Q: What is the starting design, and how does it sit?

A: It is an antibody Fv against a DUF3297 family protein from an unclassified Hydrogenophaga.

Target: MNDTTSPSRPPLPDHLSIDARSPHHVAAVFEHDIGIHFNGKERFDVVEYCISEGWVKVPSGKTLDRKGNPLLIKLKGQVEAFYK

Starting Fv: VH: EVQLVESGPSLVKPSQTLSLTCSVTGDSITSHSWNWIRKFPGNKLEFMGYILFNGATYYKPSLKSRISITRDTSKNQYFLQLNSVTAEDTATYYCARSWSYLSPSGAYFDYWGQGTSVTVSS VL: DIQMTQTTSSLSASLGDGITISCRASQDISNVLNWYQQKPDGTVKLLIYYANNLQSGVPSRFSGSGSGTDYSLTISNLEQEDIATYFCQQGYTRPITFGGGTKLEIK

Backbone model:
């Protein structure tokens, strides 16, 4: 583990998913407020990101499925994650 | 379609535990985020906390020592417990749905229950 | 905590008029500002999310504007059903906070 990070705040992973069933779900991160910049601008609707591959998954506009969930799309670009 | 309904006692005595149930239809509580919000006399709204689709919780710091939010996924219900209540906890309690994103920022409540009035009095 | 202020606690207007309700945040909230309507029967509905996005099923006479710390809800062509209390809410950082509400009455 990277020793330059505060003991109370783990390093933000390269790949992070909100989905607890994903191998990229890291529960300790969600104890903190995080933010995500996509192409230099903060986005609030990101459900999954990968910094090294350069993408985020976000809702696709206003189209909803039968449960009221928006369809997800992958956007390619520069991704940064940070603690608030 | 998506509906949330609060249920529980309308009167609770001081020092007791307030227990409320939110019953959800039209969506699974294993998606989205599920919140408790209360409105005091005088129209002040207070966000209390949430339980995420995966069971993780967040509590407003001022309530953290007294609050518990849990769920029963088989019944599609989630619950509020507020310990050691006083007259200052008298309010209308709402359950509400919000989106689940990586950032807890960006929350908005797209479906609300009708609210249940709770009075804390001797 | 981010304080949300709705300076006007009540407002009276006539059918067919337009009105604007203001909301101010104690710091920049990057347009993560939402508006809710609470009817007299206690029913609460989301009207506007992220400052200016109209929620599905909400009449187009409702609109939102603003940025930074200053936000507004505009209701044009007022109808009887618009009698309600209107709340703003920031979702930029936890804990989530609400404005004190603006009660709309129609003469």
């Amino acid at each position: 583990m990277n020793d330059t990070t505060s003991p109370s705040r783990p390093p933000l992973p390269d790949h992070l998913s909100i989905d607890a069933r994903s191998p990229h779900h890291v529960a300790a991160v969600f104890e903190h407020d995080i933010g995500i910049h996509f192409n230099g601008k903060e986005r609030f609707d990101v459900v999954e990101y990968c910094i090294s591959e350069g993408w985020v998954k976000v809702p696709s506009g206003k189209t909803l499925d039968r449960k009221g969930n928006p369809l997800l799309i992958k956007l390619k670009g520069q991704v940064e994650a940070f603690y608030k | 379609e998506v509906q949330l309904v609060e249920s529980g006692p309308s009167l609770v005595k001081p020092s007791q535990t307030l227990s409320l149930t939110c019953s959800v239809t039209g969506d699974s509580i294993t998606s989205h985020s599920w919140n408790w919000i209360r409105k005091f006399p005088g129209n002040k709204l207070e966000f209390m906390g949430y339980i995420l689709f995966n069971g993780a919780t967040y509590y407003k710091p001022s309530l953290k020592s007294r609050i518990s939010i849990t769920r029963d996924t088989s019944k599609n219900q989630y619950f509020l417990q507020l310990n050691s209540v006083t007259a200052e906890d008298t309010a209308t309690y709402y359950c509400a749905r919000s989106w689940s994103y990586l950032s807890p920022s960006g929350a908005y409540f797209d479906y609300w229950g009708q609210g249940t009035s709770v009075t804390v009095s001797s | 905590d981010i304080q949300m202020t709705q300076t006007t606690s009540s407002l009276s207007a006539s059918l067919g008029d337009g009105i604007t309700i203001s909301c101010r945040a104690s710091q920049d909230i990057s347009n993560v500002l939402n508006w809710y309507q609470q009817k007299p029967d206690g029913t609460v509905k989301l009207l506007i999310y992220y400052a200016n996005n109209l929620q599905s099923g909400v009449p187009s006479r409702f609109s939102g504007s603003g940025s930074g710390t200053d936000y507004s809800l505009t209701i044009s062509n007022l109808e009887q059903e618009d009698i309600a209390t209107y709340f703003c809410q920031q979702g930029y950082t936890r804990p989530i906070t609400f404005g004190g509400g603006t009660k709309l009455e129609i003469k």

Each chain is numbered sequentially. H: and L: mark the antibody's heavy and light chains, and unprefixed residues are the target's. All structures and binding changes here are computed predictions, not measurements.

CDR-H3 supplies most of the interface. H:Leu102 nestles among Leu16, Ile18, Phe30, Val47 and Tyr49, and its backbone hydrogen-bonds to that of Val46. H:Tyr101 lies across Phe44 to Val47 and Pro59. CDR-H2 reaches Ile18 and His25, while L:Tyr92 meets Phe44 and L:Arg94 forms a salt bridge with Asp33.

Q: What does H:Y101R/L:Y92D do?

A: The mutant is a far poorer predicted binder. Both tyrosines lay against Phe44, and with charged replacements no reliable placement emerges. Losing aromatic cover over a largely nonpolar surface is a plausible cause.

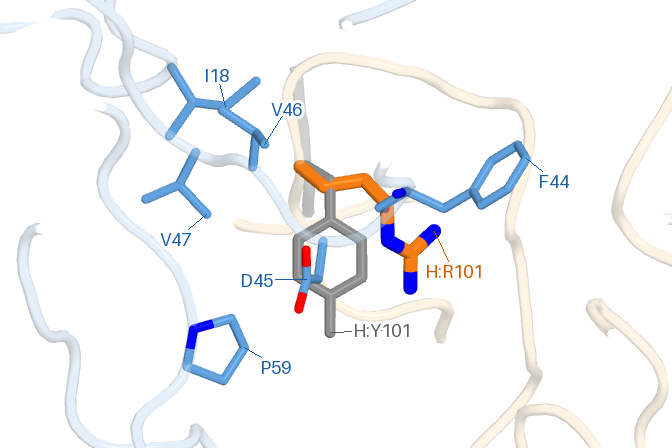
H:Y101R near the target's Phe44, Val47 and Pro59, with the old side chain gray, the new one orange and target residues blue. The close-ups each come from a single predicted structure, whose polar contacts are dashed; the text goes by what most predictions agree on, which may be fewer bonds.

Q: And H:S103Q?

A: Predicted binding is about unchanged. Glutamine trades serine's hydrogen bond to the Ile34 backbone for contact with Ile34 and Phe44, while neighboring loop residues lose some packing. The changes may cancel.

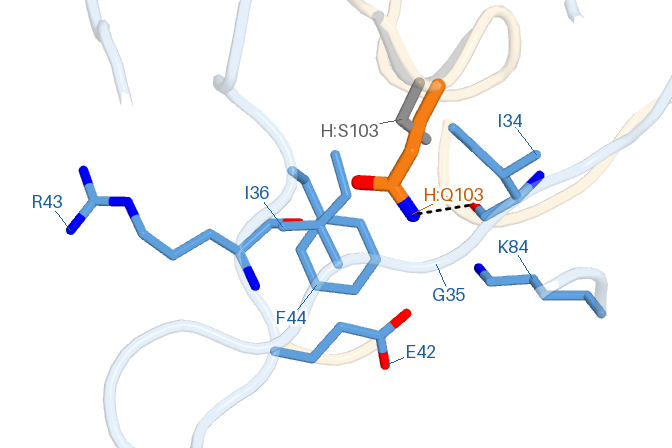
H:S103Q beside Ile34 and Phe44.

Q: How does H:H32N/H:Y101F fare?

A: It ranks better and becomes the best design so far. Phenylalanine keeps tyrosine's contacts, so the hydroxyl seems dispensable. H:Asn32 grazes Asn69, where histidine had no lasting partner, and H:Arg97 gains hydrogen bonds to Gly68 and Asn69, though some bonds elsewhere go. Neither mutation can be credited alone.

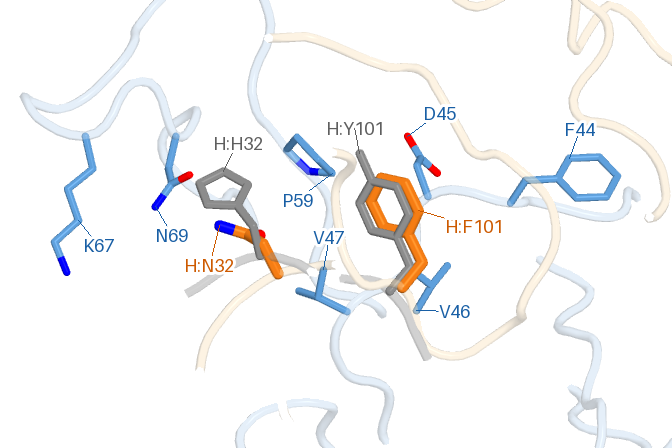
H:Y101F and H:H32N with Phe44, Val47, Pro59 and Asn69.

Q: What about L:Y92M/L:R94K?

A: Predicted binding is weaker. Methionine still meets Phe44 and lysine keeps the Asp33 salt bridge, but H:Phe101 loses Phe44. Perhaps the flexible methionine supports this aromatic cluster less well, though lysine may contribute.

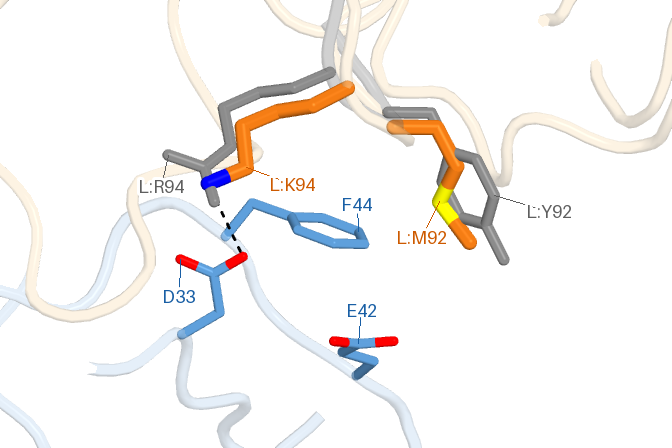
L:Y92M and L:R94K near Phe44 and Asp33.

Q: Does H:S100T matter?

A: It is predicted to be harmless, with no clear gain. Serine only brushes Ile18 and Val47. Threonine's extra methyl rests against Ile18, apparently adding too little to matter.

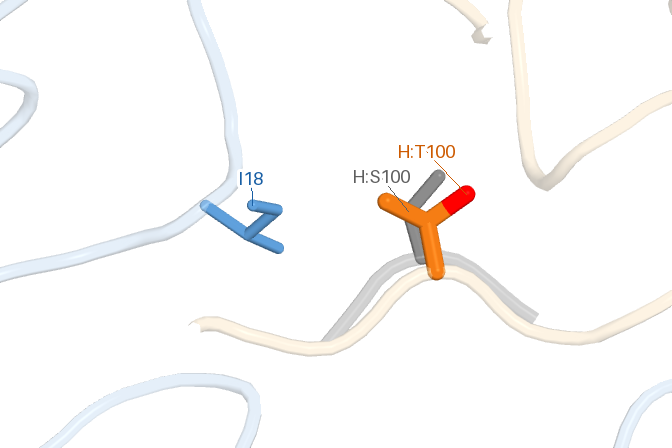
H:S100T next to Ile18.

Q: What happens with H:W99K?

A: It ranks about the same. Tryptophan lies against Asn69 and Pro70, whereas lysine just skims Pro70. The H:Arg97 bonds vanish, but H:Ser103 regains its bond to Ile34, which may compensate.

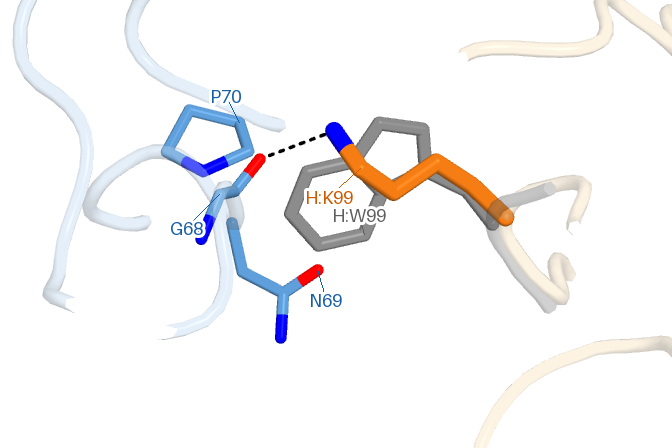
H:W99K by Asn69 and Pro70.

Q: And H:W99G/H:G106D?

A: This pair is predicted to weaken binding. Position H:99 loses Asn69 and Pro70, H:106 loses its light touch on Phe44, and the antibody repositions. Since lysine is tolerated at H:99, glycine's flexibility or the new charge seems a likelier cause than the missing ring.

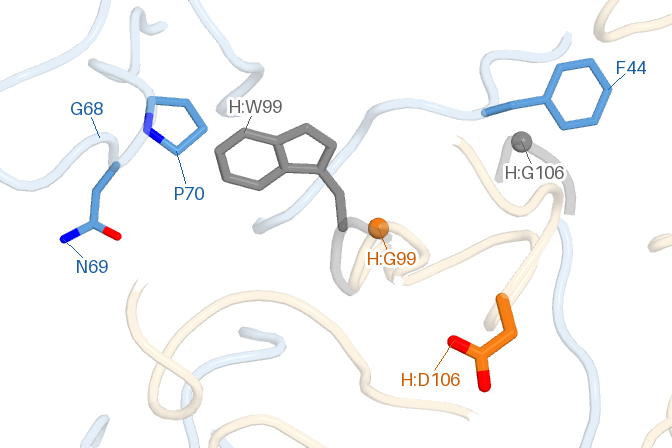
H:W99G and H:G106D with Asn69, Pro70 and Phe44.

Q: How about H:S103Y/H:G106L?

A: It ranks far worse. Both small residues only graze Phe44. Their replacements press against it, and tyrosine also reaches Lys84, but H:Phe101 and H:Ser105 lose Phe44. The combined bulk probably displaces those neighbors.

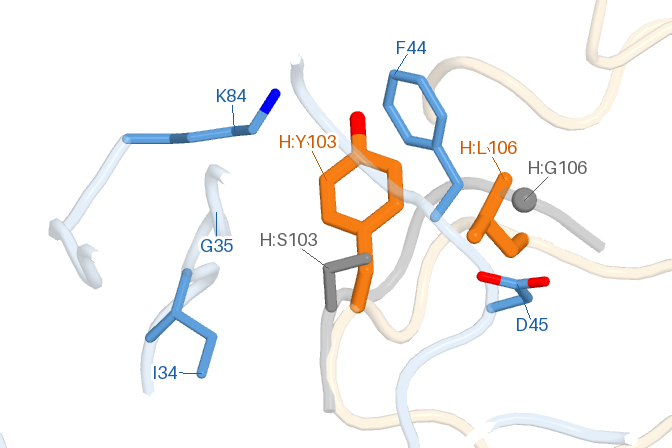
H:S103Y and H:G106L around Phe44 and Lys84.

Q: What comes of H:S100A/H:L102E?

A: Predicted binding is much weaker. Glutamate gives up leucine's hydrophobic contacts and Val46 backbone pairing for a hydrogen bond to the Asp45 backbone. Alanine loses serine's faint contacts, and the antibody settles differently. A charge in leucine's nonpolar pocket is the likelier problem, although it is not isolated.

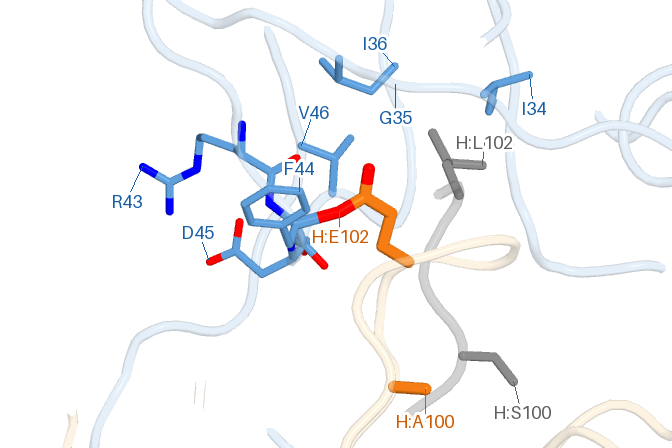
H:L102E and H:S100A with Ile36, Asp45 and Val46.

Q: And H:L102W/L:Y49K?

A: This mutant is a much poorer predicted binder. Tryptophan retains part of the pocket but loses Ser17, Ile18 and Glu48, and the antibody moves, suggesting the ring is too large. Lysine also drops L:Tyr49's hydrogen bond to the Gly61 backbone, so the blame may be shared.

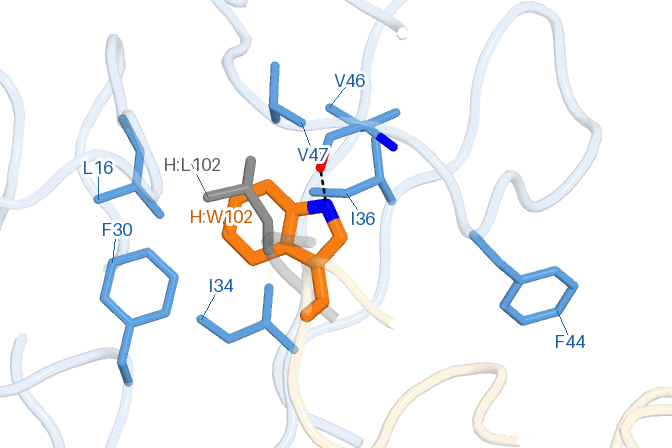
H:L102W among Leu16, Phe30, Val46 and Val47.

Q: What does H:F101W/L:Y50G do?

A: It is predicted to be very harmful. Tryptophan keeps phenylalanine's partners except Val46, while glycine removes L:Tyr50's contact with Asp45. Either an oversized ring or the lost light-chain support could be responsible.

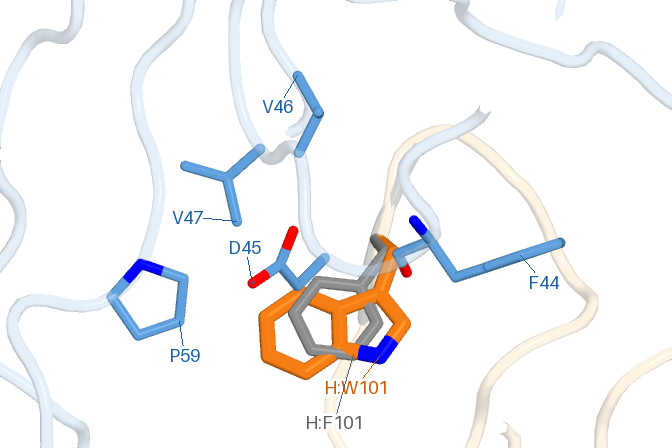
H:F101W against Phe44, Asp45, Val47 and Pro59.

Q: And H:F101L alone?

A: It ranks far worse. Leucine holds only Asp45, losing Phe44, Val46, Val47 and Pro59. Hydrophobicity alone seems insufficient here, probably because spanning this surface takes a broad, flat ring.

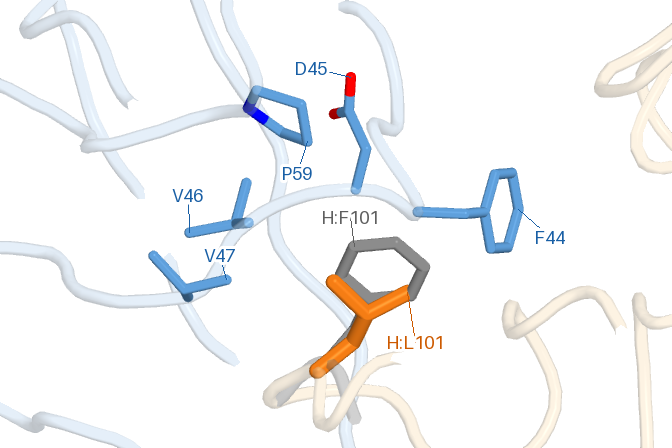
H:F101L with Phe44, Asp45, Val47 and Pro59.

Q: How does H:A56V fare?

A: It is predicted to strengthen binding and joins H:H32N/H:Y101F in the best design so far. Alanine had no lasting contact, whereas valine reaches Phe30 and Glu31. H:Leu52 and H:Phe53 also close on Phe30, and H:Asn54 hydrogen-bonds to His25. Seating CDR-H2 against this helix apparently outweighs losing the bonds from H:Arg97 and L:Tyr49.

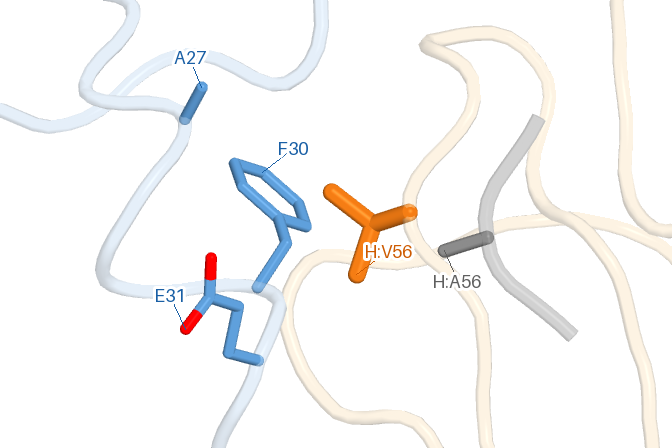
H:A56V beside Ala27, Phe30 and Glu31.

Q: What about H:S100M?

A: Predicted binding is weaker. Methionine extends to Ile18 and Phe30, beyond serine's light touch, but H:Phe53 loses Phe30, and H:Pro104 and H:Ser105 lose packing. With threonine tolerated earlier, this suggests room for only a small side chain.

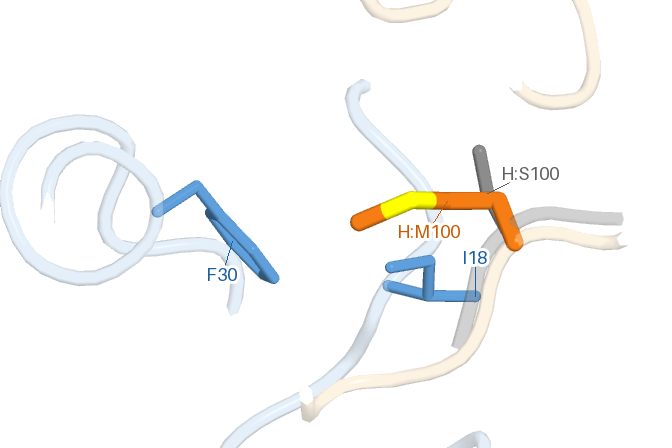
H:S100M next to Ile18 and Phe30.

Q: And H:S100M/H:S103R together?

A: This also ranks worse than the best design so far. Methionine again meets Ile18 and Phe30, and CDR-H2 loses Phe30. Arginine swaps serine's hydrogen bonds to Asp33 and Ile34 for a salt bridge with Glu42, but sits near the like-charged Lys84. Methionine alone already ranks worse, so arginine's own effect is unclear.

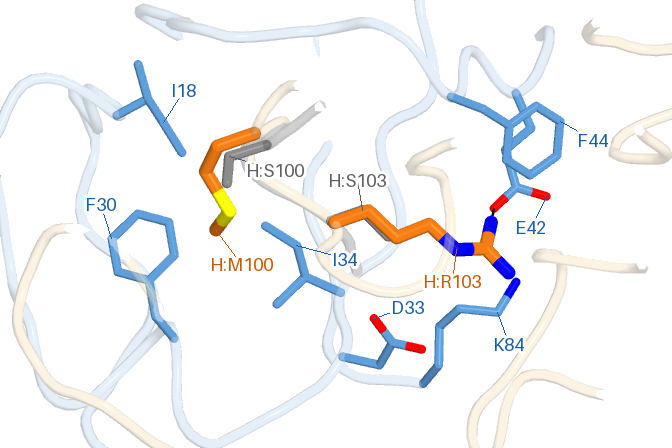
H:S103R and H:S100M with Glu42, Lys84, Ile18 and Phe30.

Q: What does H:S105I do?

A: It is predicted to be harmful. Isoleucine keeps Phe44 but cannot make serine's hydrogen bonds to Asp33 and Lys84. The antibody shifts, and CDR-H2 loses contacts with Phe30 and His25, so the hydroxyl may help hold the arrangement.

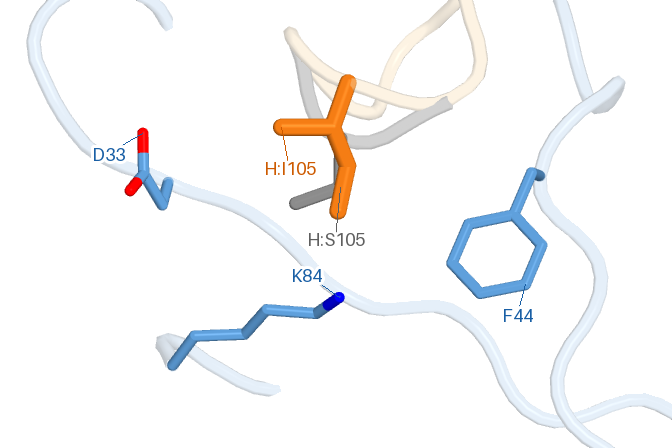
H:S105I among Asp33, Phe44 and Lys84.

Q: And H:L52G/L:L54I?

A: The mutant is a poorer predicted binder. Glycine gives up Phe30, and L:Ile54 lacks leucine's backbone hydrogen bond to Lys62. As the antibody moves, H:Val56 loses the helix too. A disrupted Phe30 cluster is a plausible cause, though neither mutation is isolated.

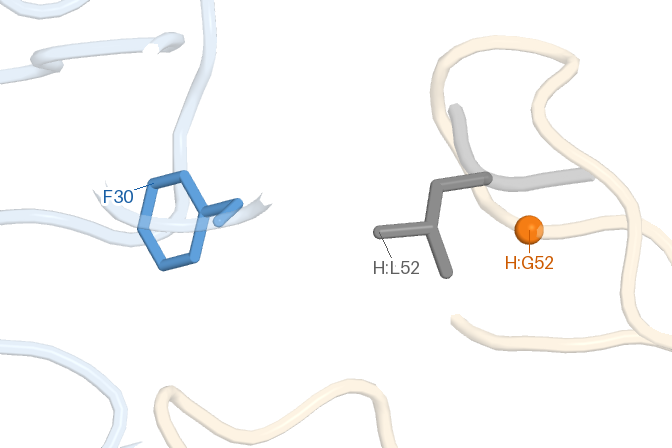
H:L52G beside Phe30.

Q: Which design is best overall?

A: The one carrying H:H32N/H:Y101F/H:A56V. It ranks far better than the start, and its interface is predicted with confidence.

Final Fv: VH: EVQLVESGPSLVKPSQTLSLTCSVTGDSITSNSWNWIRKFPGNKLEFMGYILFNGVTYYKPSLKSRISITRDTSKNQYFLQLNSVTAEDTATYYCARSWSFLSPSGAYFDYWGQGTSVTVSS VL: DIQMTQTTSSLSASLGDGITISCRASQDISNVLNWYQQKPDGTVKLLIYYANNLQSGVPSRFSGSGSGTDYSLTISNLEQEDIATYFCQQGYTRPITFGGGTKLEIK

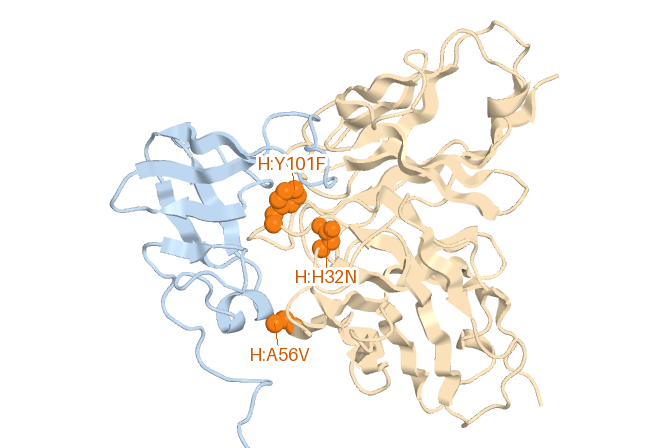
The final complex, with the target pale blue, the binder pale orange and side chains that differ from the start as orange spheres.

Q: What does this target want from a binder?

A: The predictions favor a leucine at H:102, filling the hydrophobic pocket and pairing with the Val46 backbone, beside a phenylalanine-sized ring at H:101 that spans Phe44 to Pro59. They favor nonpolar side chains around Phe30, from H:Leu52, H:Phe53 and H:Val56, and a small hydrogen-bonding residue at H:105 for Asp33 and Lys84. Serine or threonine suits H:100, while H:99 tolerates lysine and H:103 glutamine.

They disfavor leucine at H:101, methionine at H:100 and isoleucine at H:105. Paired mutations also caution, less directly, against charge or extra bulk at H:101 and H:102, crowding Phe44, and replacing the light-chain tyrosines. A new contact seems to help only if it leaves the core ones in place.